A binder for this winged helix-turn-helix transcriptional regulator from Eubacteriales had to satisfy two kinds of chemistry at once. The site combined charged side chains, many on helices, with a nonpolar stretch of valines, prolines and a tryptophan on strands and a loop. Charges give up water at a cost unless they find partners, while nonpolar surfaces call for a close fit.

Target sequence: MVIIYHLSESHVLRFSELKRKMPQITEANLTKELRTLEAYGLIHWEVYREVPPRVEYSLTSIGTKFIPVLEAFETWALEYEAAQIESQS

Starting nanobody: QVQLQESGGGLVQAGGSLRLSCKASGITSIVLLMTWYRQAPGKERELVALILDDGRTQTVDSVKGRFTISRDNVQNTVYLEMNNLKPEDTAVYYCNALILLTDENYWGQGTQVTVSS

The two are predicted to dock like this:
């Protein structure tokens, strides 16, 4: 869900800008992830019909509201990991 | 080097049909968006129709229902089926390809469509 954090920070990004922020992800995998997020309604992409055209990605309203859920999950995951480490001694 | 080549233009009577093609060569990345534009004499270049790599399309209202855009991702070719042509459709038609990874746009040289009344 790193894509959602990048879009929340920058509001609007092109594919090339997302790819530069995530240099380890392949073009194919980034494309697949963006299509998945769009299919779940968490992001929107827009074609601007100027000359020449451009395409940009942004969060939907519900995608923006998902940020606190992700933050809560990350907090829980850190607590869970810490608890697991202590129990394994 | 990316190059685009349009074909299929010509002279047609009003109510007739044409099929335009645009082949992109030298492609090393996904072509996110292929677009047809047109430019009539003395006017600015205007968007006609576009198609994304996943097959979704948009068309302008003036040609909606008459023009259909499609693409072949294997051949990197976009088509524009033009039906019920009108004299106001007379223009040079240009294709544009937007390369996903680089955000670069490439243009063809254009193909003339002339619709006689």
């Amino acid at each position: 869900m790193v894509i959602i954090y990048h879009l929340s920070e920058s509001h609007v990004l092109r594919f090339s800008e997302l790819k530069r922020k995530m240099p380890q992800i392949t073009e194919a995998n980034l494309t697949k992830e963006l299509r998945t997020l769009e299919a779940y309604g968490l992001i929107h992409w827009e074609v601007y019909r100027e000359v020449p055209p451009r395409v940009e990605y942004s969060l939907t309203s519900i995608g923006t509201k998902f940020i606190p859920v992700l933050e809560a999950f990350e907090t829980w995951a850190l607590e869970y990991e810490a608890a697991q480490i202590e129990s394994q001694s | 080097q990316v190059q685009l080549q349009e074909s299929g233009g010509g002279l047609v009577q009003a109510g007739g049909s044409l099929r335009l093609s645009c082949k992109a060569s030298g492609i090393t990345s996904i072509v996110l968006l292929m677009t047809w534009y047109r430019q009539a004499p003395g006017k600015e270049r205007e968007l006609v129709a576009l198609i994304l790599d996943d097959g979704r399309t948009q068309t302008v209202d003036s040609v909606k229902g008459r023009f259909t855009i499609s693409r072949d991702n294997v051949q990197n070719t976009v088509y524009l089926e033009m039906n019920n042509l009108k004299p106001e459709d007379t223009a040079v038609y240009y294709c544009n390809a937007l390369i996903l990874l680089t955000d670069e746009n490439y243009w063809g040289q254009g193909t003339q469509v002339t619709v006689s009344s």

All structures and effects described here came from computation, not from experiment. Residues are numbered sequentially along each chain, without an antibody numbering scheme. Each variant was made from, and compared with, the current lead, initially the starting nanobody.

The substitution Arg56→Lys, in CDR2, made the modelled interface deteriorate. Arginine had formed a salt bridge with the target's Glu38 and lain against its Trp45. Lysine kept the bridge but left the tryptophan, suggesting that charge alone did not replace the flat guanidinium group.

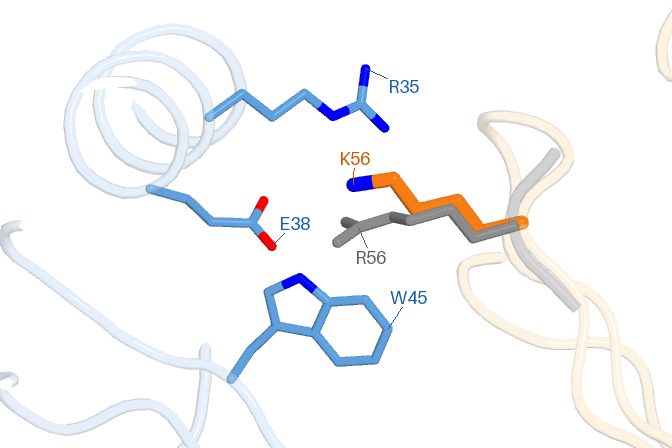
Arg56→Lys near target Arg35, Glu38 and Trp45, with the old side chain gray, the new one orange and target residues blue. These views use one predicted model apiece and draw its polar contacts as dashes; a bond that most other predictions lack is treated as absent in the text.

With Arg56→Ser, the modelled interface also deteriorated. Short and uncharged, serine maintained contact with neither Glu38 nor Trp45 of the target, so arginine stayed.

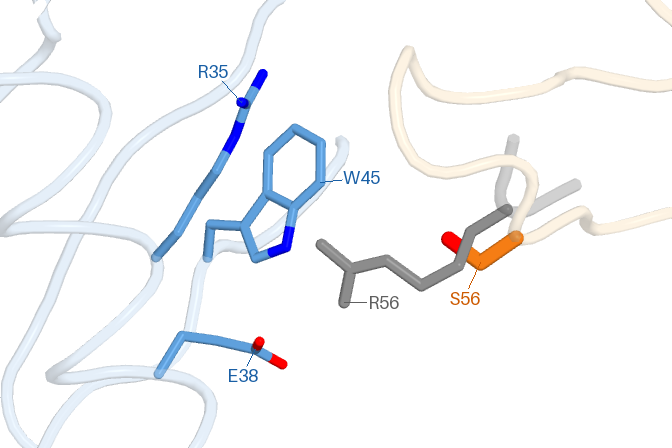
Arg56→Ser beside target Arg35, Glu38 and Trp45.

Ile30→Ser and Leu32→Gln, made together in CDR1, improved the modelled interface and gave a new lead. Ser30 only grazed target Glu27, which isoleucine had packed against and bonded through its backbone, and Gln32 lost leucine's contact with target Val55. The binder's Val31 took over at Glu27 and also reached target Phe15, although several CDR3 contacts lapsed. The loop may have settled more favorably, but neither substitution could be credited alone.

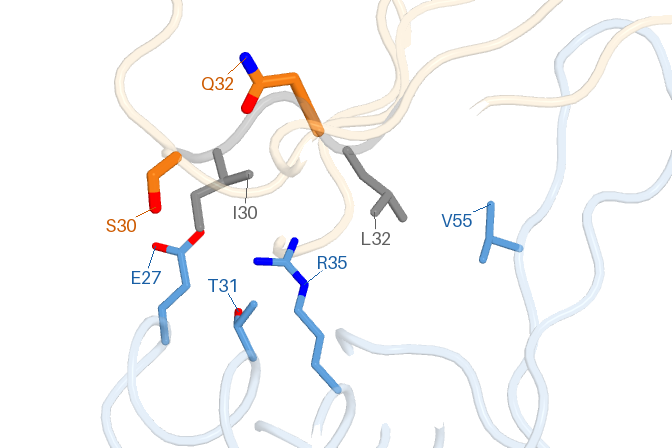
Ile30→Ser and Leu32→Gln with target Glu27, Thr31, Arg35 and Val55.

Asp103→Gly, in CDR3, caused a large deterioration. Aspartate had made a salt bridge with target Arg14 and a hydrogen bond to target Ser16. Glycine held neither, and a backbone hydrogen bond from the binder's Leu100 to Ser16 vanished too, as though the carboxylate had anchored the loop.

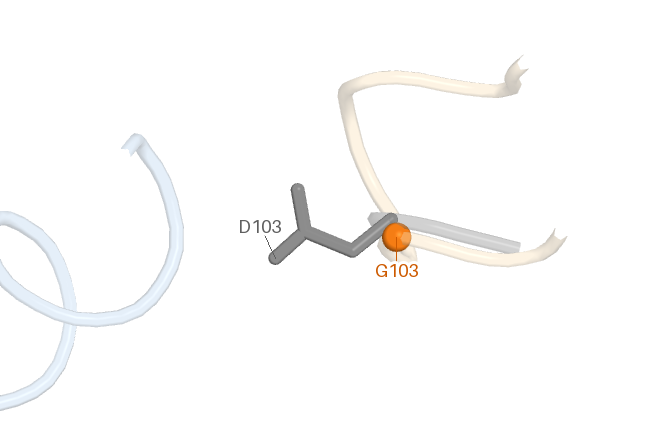
Asp103→Gly, with the old binder laid onto the new pose and no target residue close enough to be drawn.

Leu101→Ala left the modelled interface essentially unchanged and was not kept. Leucine had rested on target Lys19, whereas alanine lay against target Phe15 and Glu27. This CDR3 position apparently did not need a large side chain.

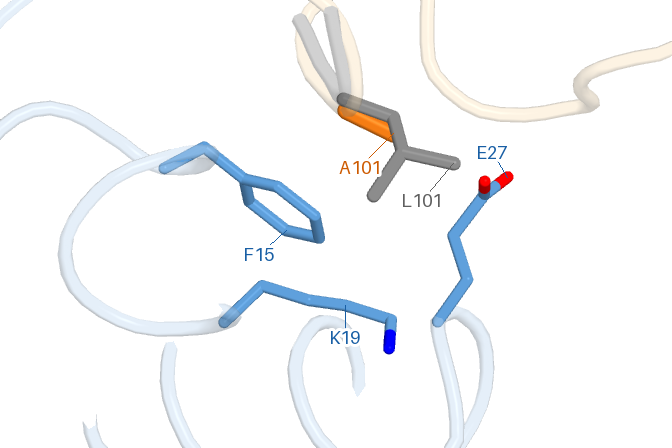
Leu101→Ala among target Phe15, Lys19 and Glu27.

After Leu98→Arg, the modelled interface deteriorated sharply. Leucine had packed from CDR3 onto target Pro53, but the variant could not be placed on the target with confidence. A long, charged side chain plausibly suited this nonpolar spot poorly, though no reliable contacts were available to show it.

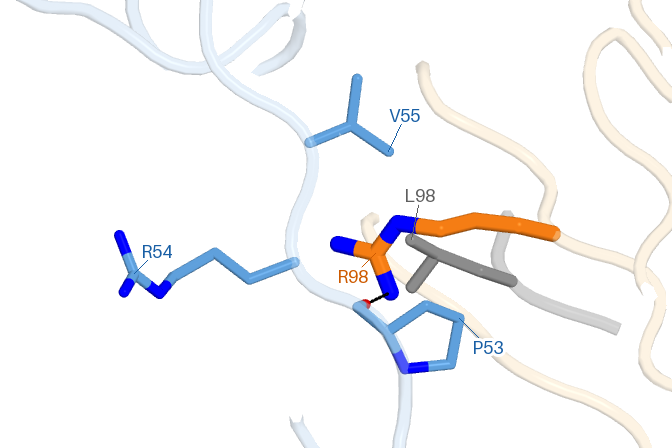
Leu98→Arg with target Pro53, Arg54 and Val55.

Combining Ser30→Lys with Leu101→Ser made the modelled interface deteriorate. Ser101 left target Lys19 for Phe15 and Glu27, hydrogen-bonding to the latter. Lys30 found no lasting partner despite the nearby glutamate, and the binder's Ser29 and Val31 lost their hydrogen bonds to Glu27. The loosening of CDR1 may have outweighed the new bond.

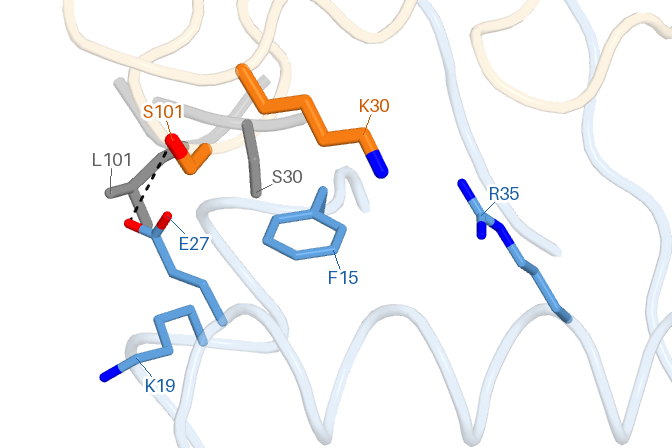
Ser30→Lys and Leu101→Ser with target Phe15, Lys19, Glu27 and Arg35.

Asp103→Gln brought a large deterioration. The neutral amide hydrogen-bonded to target Arg14 but could not form a salt bridge, and the bonds to target Ser16 disappeared. Farther away, the binder's Asp53 lost its bridge to target Arg35. Polarity without charge seemed insufficient at position 103.

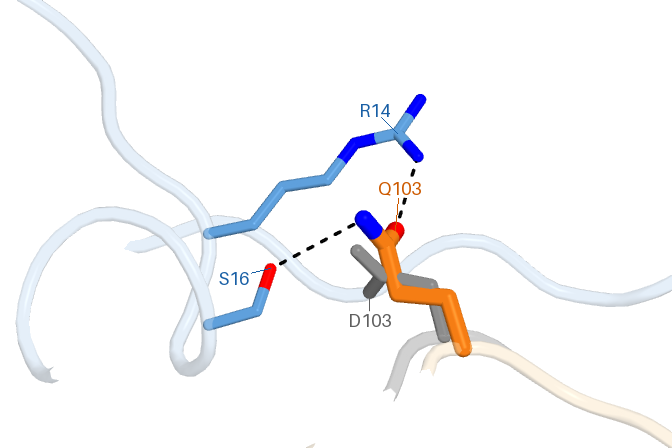
Asp103→Gln beside target Arg14 and Ser16.

When Leu33→Phe was paired with Asp103→Glu, the modelled interface deteriorated. In CDR1, phenylalanine kept target Val47 and exchanged Pro53 for Trp45 and Val55. Glutamate preserved the links to target Arg14 and Ser16, but the backbone bond from the binder's Leu100 to Ser16 was lost. Either the bulkier ring or the longer acid could have disturbed the fit.

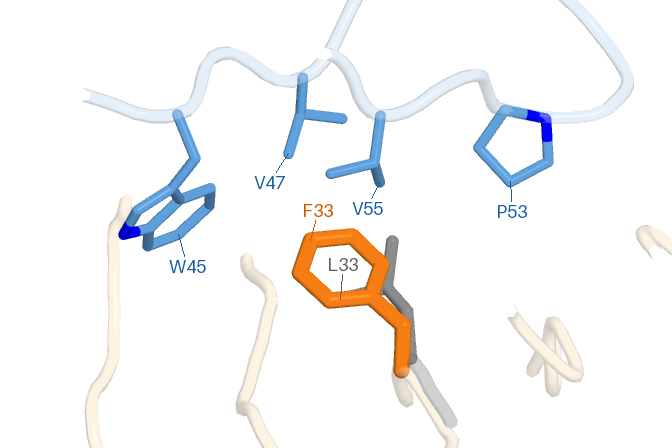
Leu33→Phe among target Trp45, Val47, Pro53 and Val55.

The modelled interface deteriorated with Leu98→Met as well. Methionine still touched target Pro53, yet the binder's Ser29 and Val31 lost their hydrogen bonds to target Glu27. Since both unbranched replacements fared worse, leucine's branched shape may have mattered along with its nonpolar character.

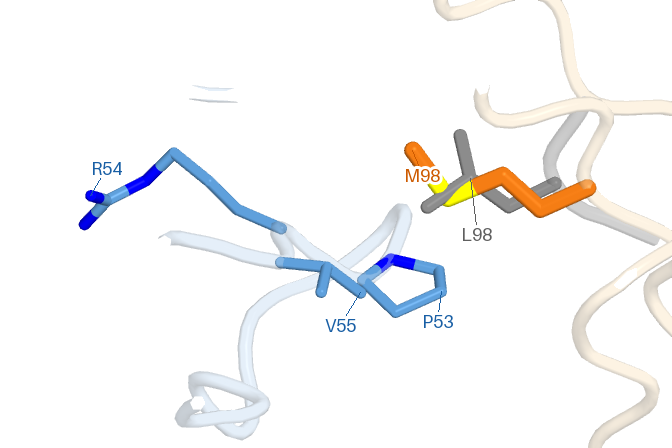
Leu98→Met with target Pro53, Arg54 and Val55.

Leu33→Met together with Leu52→Met led to a deterioration. Met33 added target Val55 to leucine's contacts with Val47 and Pro53, while Met52 in CDR2 remained on target Trp45. The binder's Gln32 gained a hydrogen bond to target Glu27, but Ser29 and Val31 lost theirs. Wider reach by flexible side chains apparently did not repay the rearrangement.

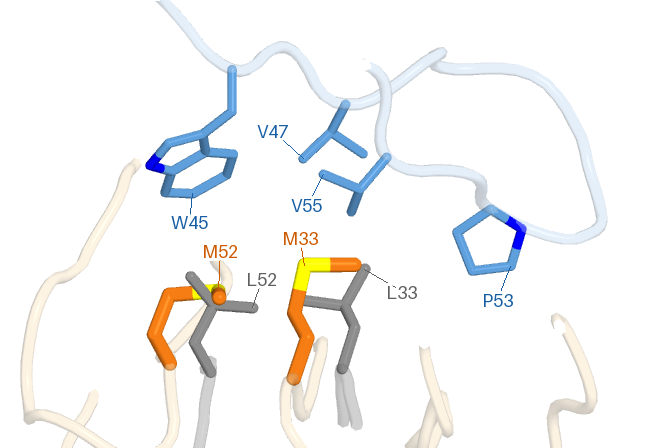
Leu33→Met and Leu52→Met against target Trp45, Val47, Pro53 and Val55.

Arg56→Lys, now made in the current lead, had no appreciable effect and was not adopted. This time lysine packed against target Trp45 and Glu38 without a salt bridge, and arginine's close approach to the like-charged target Arg35 was gone. Across the variants at position 56, deterioration had accompanied loss of the tryptophan contact, hinting that this packing mattered.

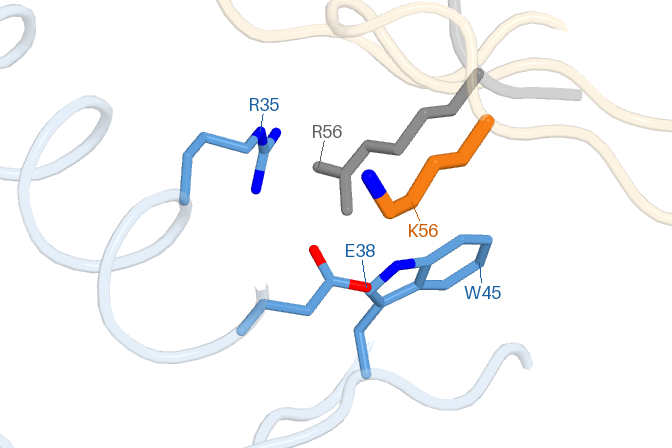
Arg56→Lys in the current lead, near target Arg35, Glu38 and Trp45.

The pair Thr35→Val and Leu52→Ala improved the modelled interface and became the current lead. Valine, which replaces threonine's hydroxyl with a methyl group, remained at the fringe of target Pro53. Alanine still met target Trp45, and the binder's Gln58 gained a hydrogen bond to target Arg49. Less bulk against the tryptophan may have eased the fit, but the two effects were not separated.

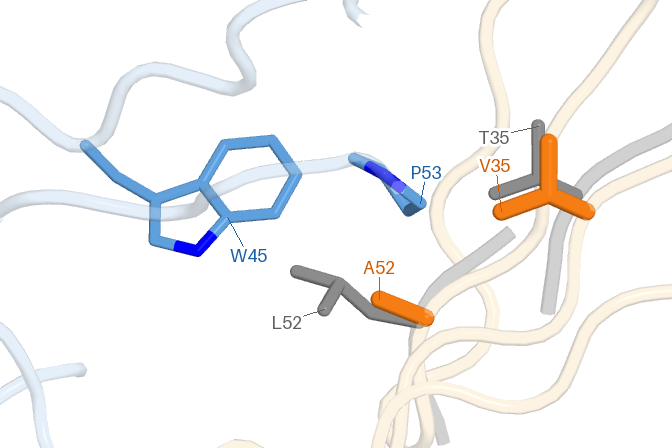
Thr35→Val and Leu52→Ala with target Trp45 and Pro53.

With Asp103→Thr, the modelled interface deteriorated greatly. Threonine merely brushed target Arg14 and Ser16, forming neither the salt bridge nor the hydrogen bond. Every uncharged residue tried here had now failed badly, pointing to a need for the carboxylate.

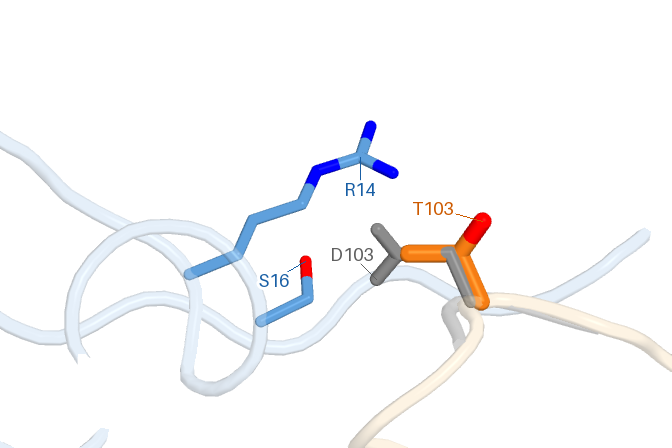
Asp103→Thr beside target Arg14 and Ser16.

Val31→Ala with Gln58→Glu made no real difference, and the lead stood. Alanine kept valine's packing on target Phe15 and Glu27 and added a backbone hydrogen bond to Glu27. Glu58 turned the hydrogen bond with target Arg49 into a salt bridge. The contacts did not explain why these apparent gains brought no benefit.

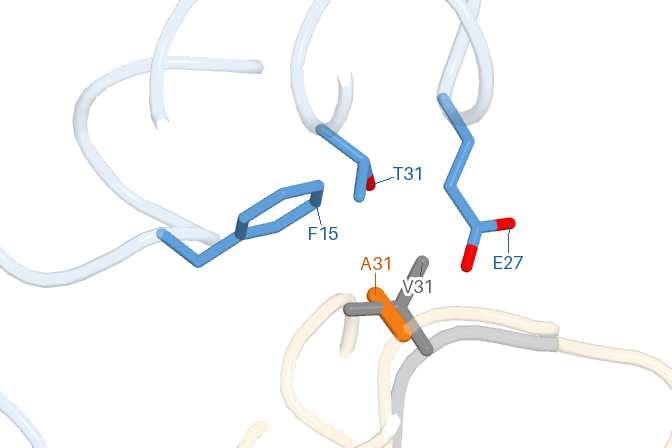
Val31→Ala near target Phe15, Glu27 and Thr31.

Ser30→Gln and Leu33→Arg together made the modelled interface deteriorate. Gln30 bonded to target Glu27 through its backbone, and Arg33 kept target Trp45 but traded Val47 for a hydrogen bond to Tyr57. The binder's Leu47 and Gln58 lost their hold on target Arg49. A charge beside the nonpolar strands was a possible cause.

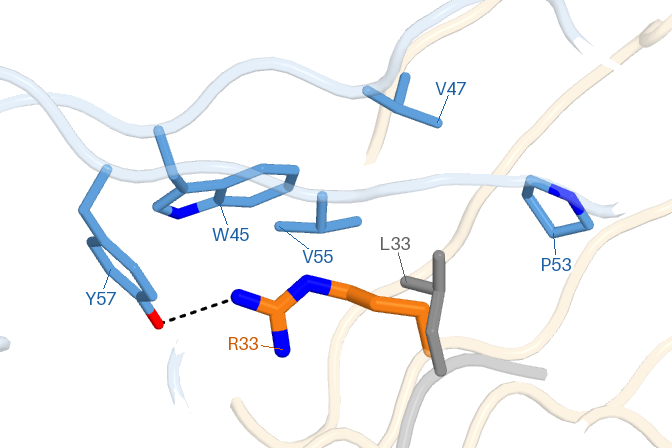
Leu33→Arg among target Trp45, Val47, Pro53, Val55 and Tyr57.

Leu101→Ser, on its own, left the modelled interface about level and was set aside. Serine again moved from target Lys19 to Phe15 and Glu27, with a hydrogen bond to the glutamate. This tolerance cast suspicion on Lys30 in the earlier pair, although the lead had since changed.

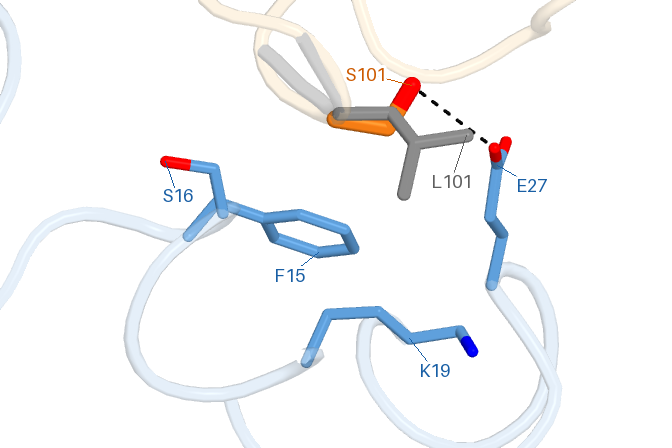
Leu101→Ser with target Phe15, Ser16, Lys19 and Glu27.

Leu100→Thr improved the modelled interface and was carried forward. Leucine had touched target Phe15 and Val55, with a backbone bond to Ser16, whereas threonine packed on Phe15 and Glu27. The binder's Ser30 now hydrogen-bonded to Glu27 through both backbone and side chain, while Val31 withdrew. A smaller, partly polar residue probably suited this boundary between an aromatic ring and an acid.

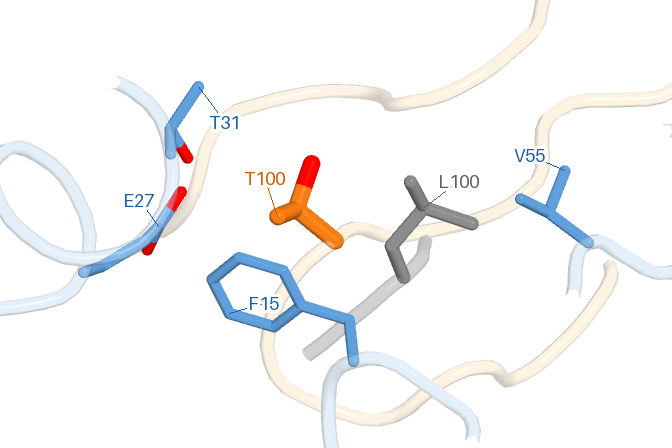
Leu100→Thr among target Phe15, Glu27, Thr31 and Val55.

Introducing Ser29→Asn with Asp54→Glu made the modelled interface deteriorate. Asn29 lost serine's faint contact with target Glu27, and the longer Glu54 still only skimmed target Arg35. The binder's Ser30 lost its backbone bond to Glu27 and Thr100 its packing there, which may account for the decline.

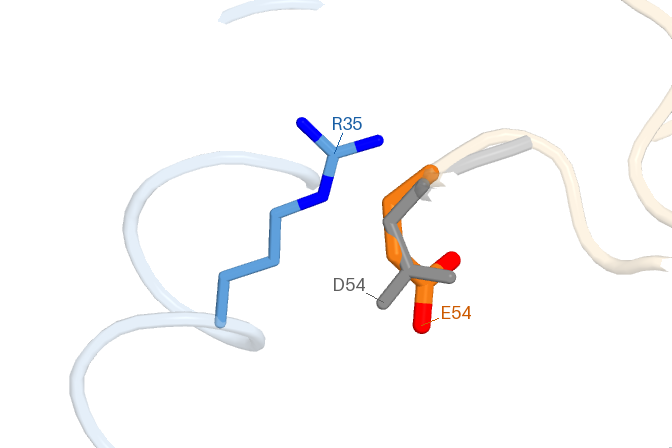
Asp54→Glu near target Arg35.

The best design overall therefore carried Ile30→Ser, Leu32→Gln, Thr35→Val, Leu52→Ala and Leu100→Thr. Its modelled interface was confidently predicted and greatly improved over the start.

Final nanobody: QVQLQESGGGLVQAGGSLRLSCKASGITSSVQLMVWYRQAPGKERELVALIADDGRTQTVDSVKGRFTISRDNVQNTVYLEMNNLKPEDTAVYYCNALITLTDENYWGQGTQVTVSS

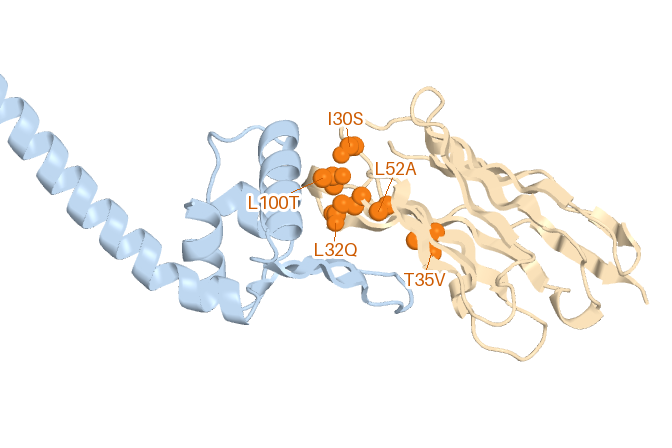
The whole final complex, with the target pale blue, the binder pale orange and side chains that differ from the start as orange spheres.

The predictions favored, above all, aspartate at binder position 103, facing target Arg14 and Ser16. At position 56 they favored a long, basic side chain spanning target Glu38 and Trp45, with binder Asp53 paired to target Arg35 nearby. Leucines at binder positions 33 and 98 covered the target's nonpolar Val47, Pro53 and Val55, while the untested framework residues Tyr37 and Trp107 lay along its Val51–Pro53 loop. Small residues did well elsewhere on the binder: Thr100 and Ser30 around target Glu27, and Ala52, introduced with Val35, against target Trp45. Position 101 was permissive.

The changes to avoid, by these predictions, were removing the charge at 103, shortening 56 to serine, and replacing Leu98 with arginine or methionine. Larger or more flexible residues at 33 also fared poorly, though only in paired substitutions. Throughout, an added contact was no guarantee of a better modelled interface.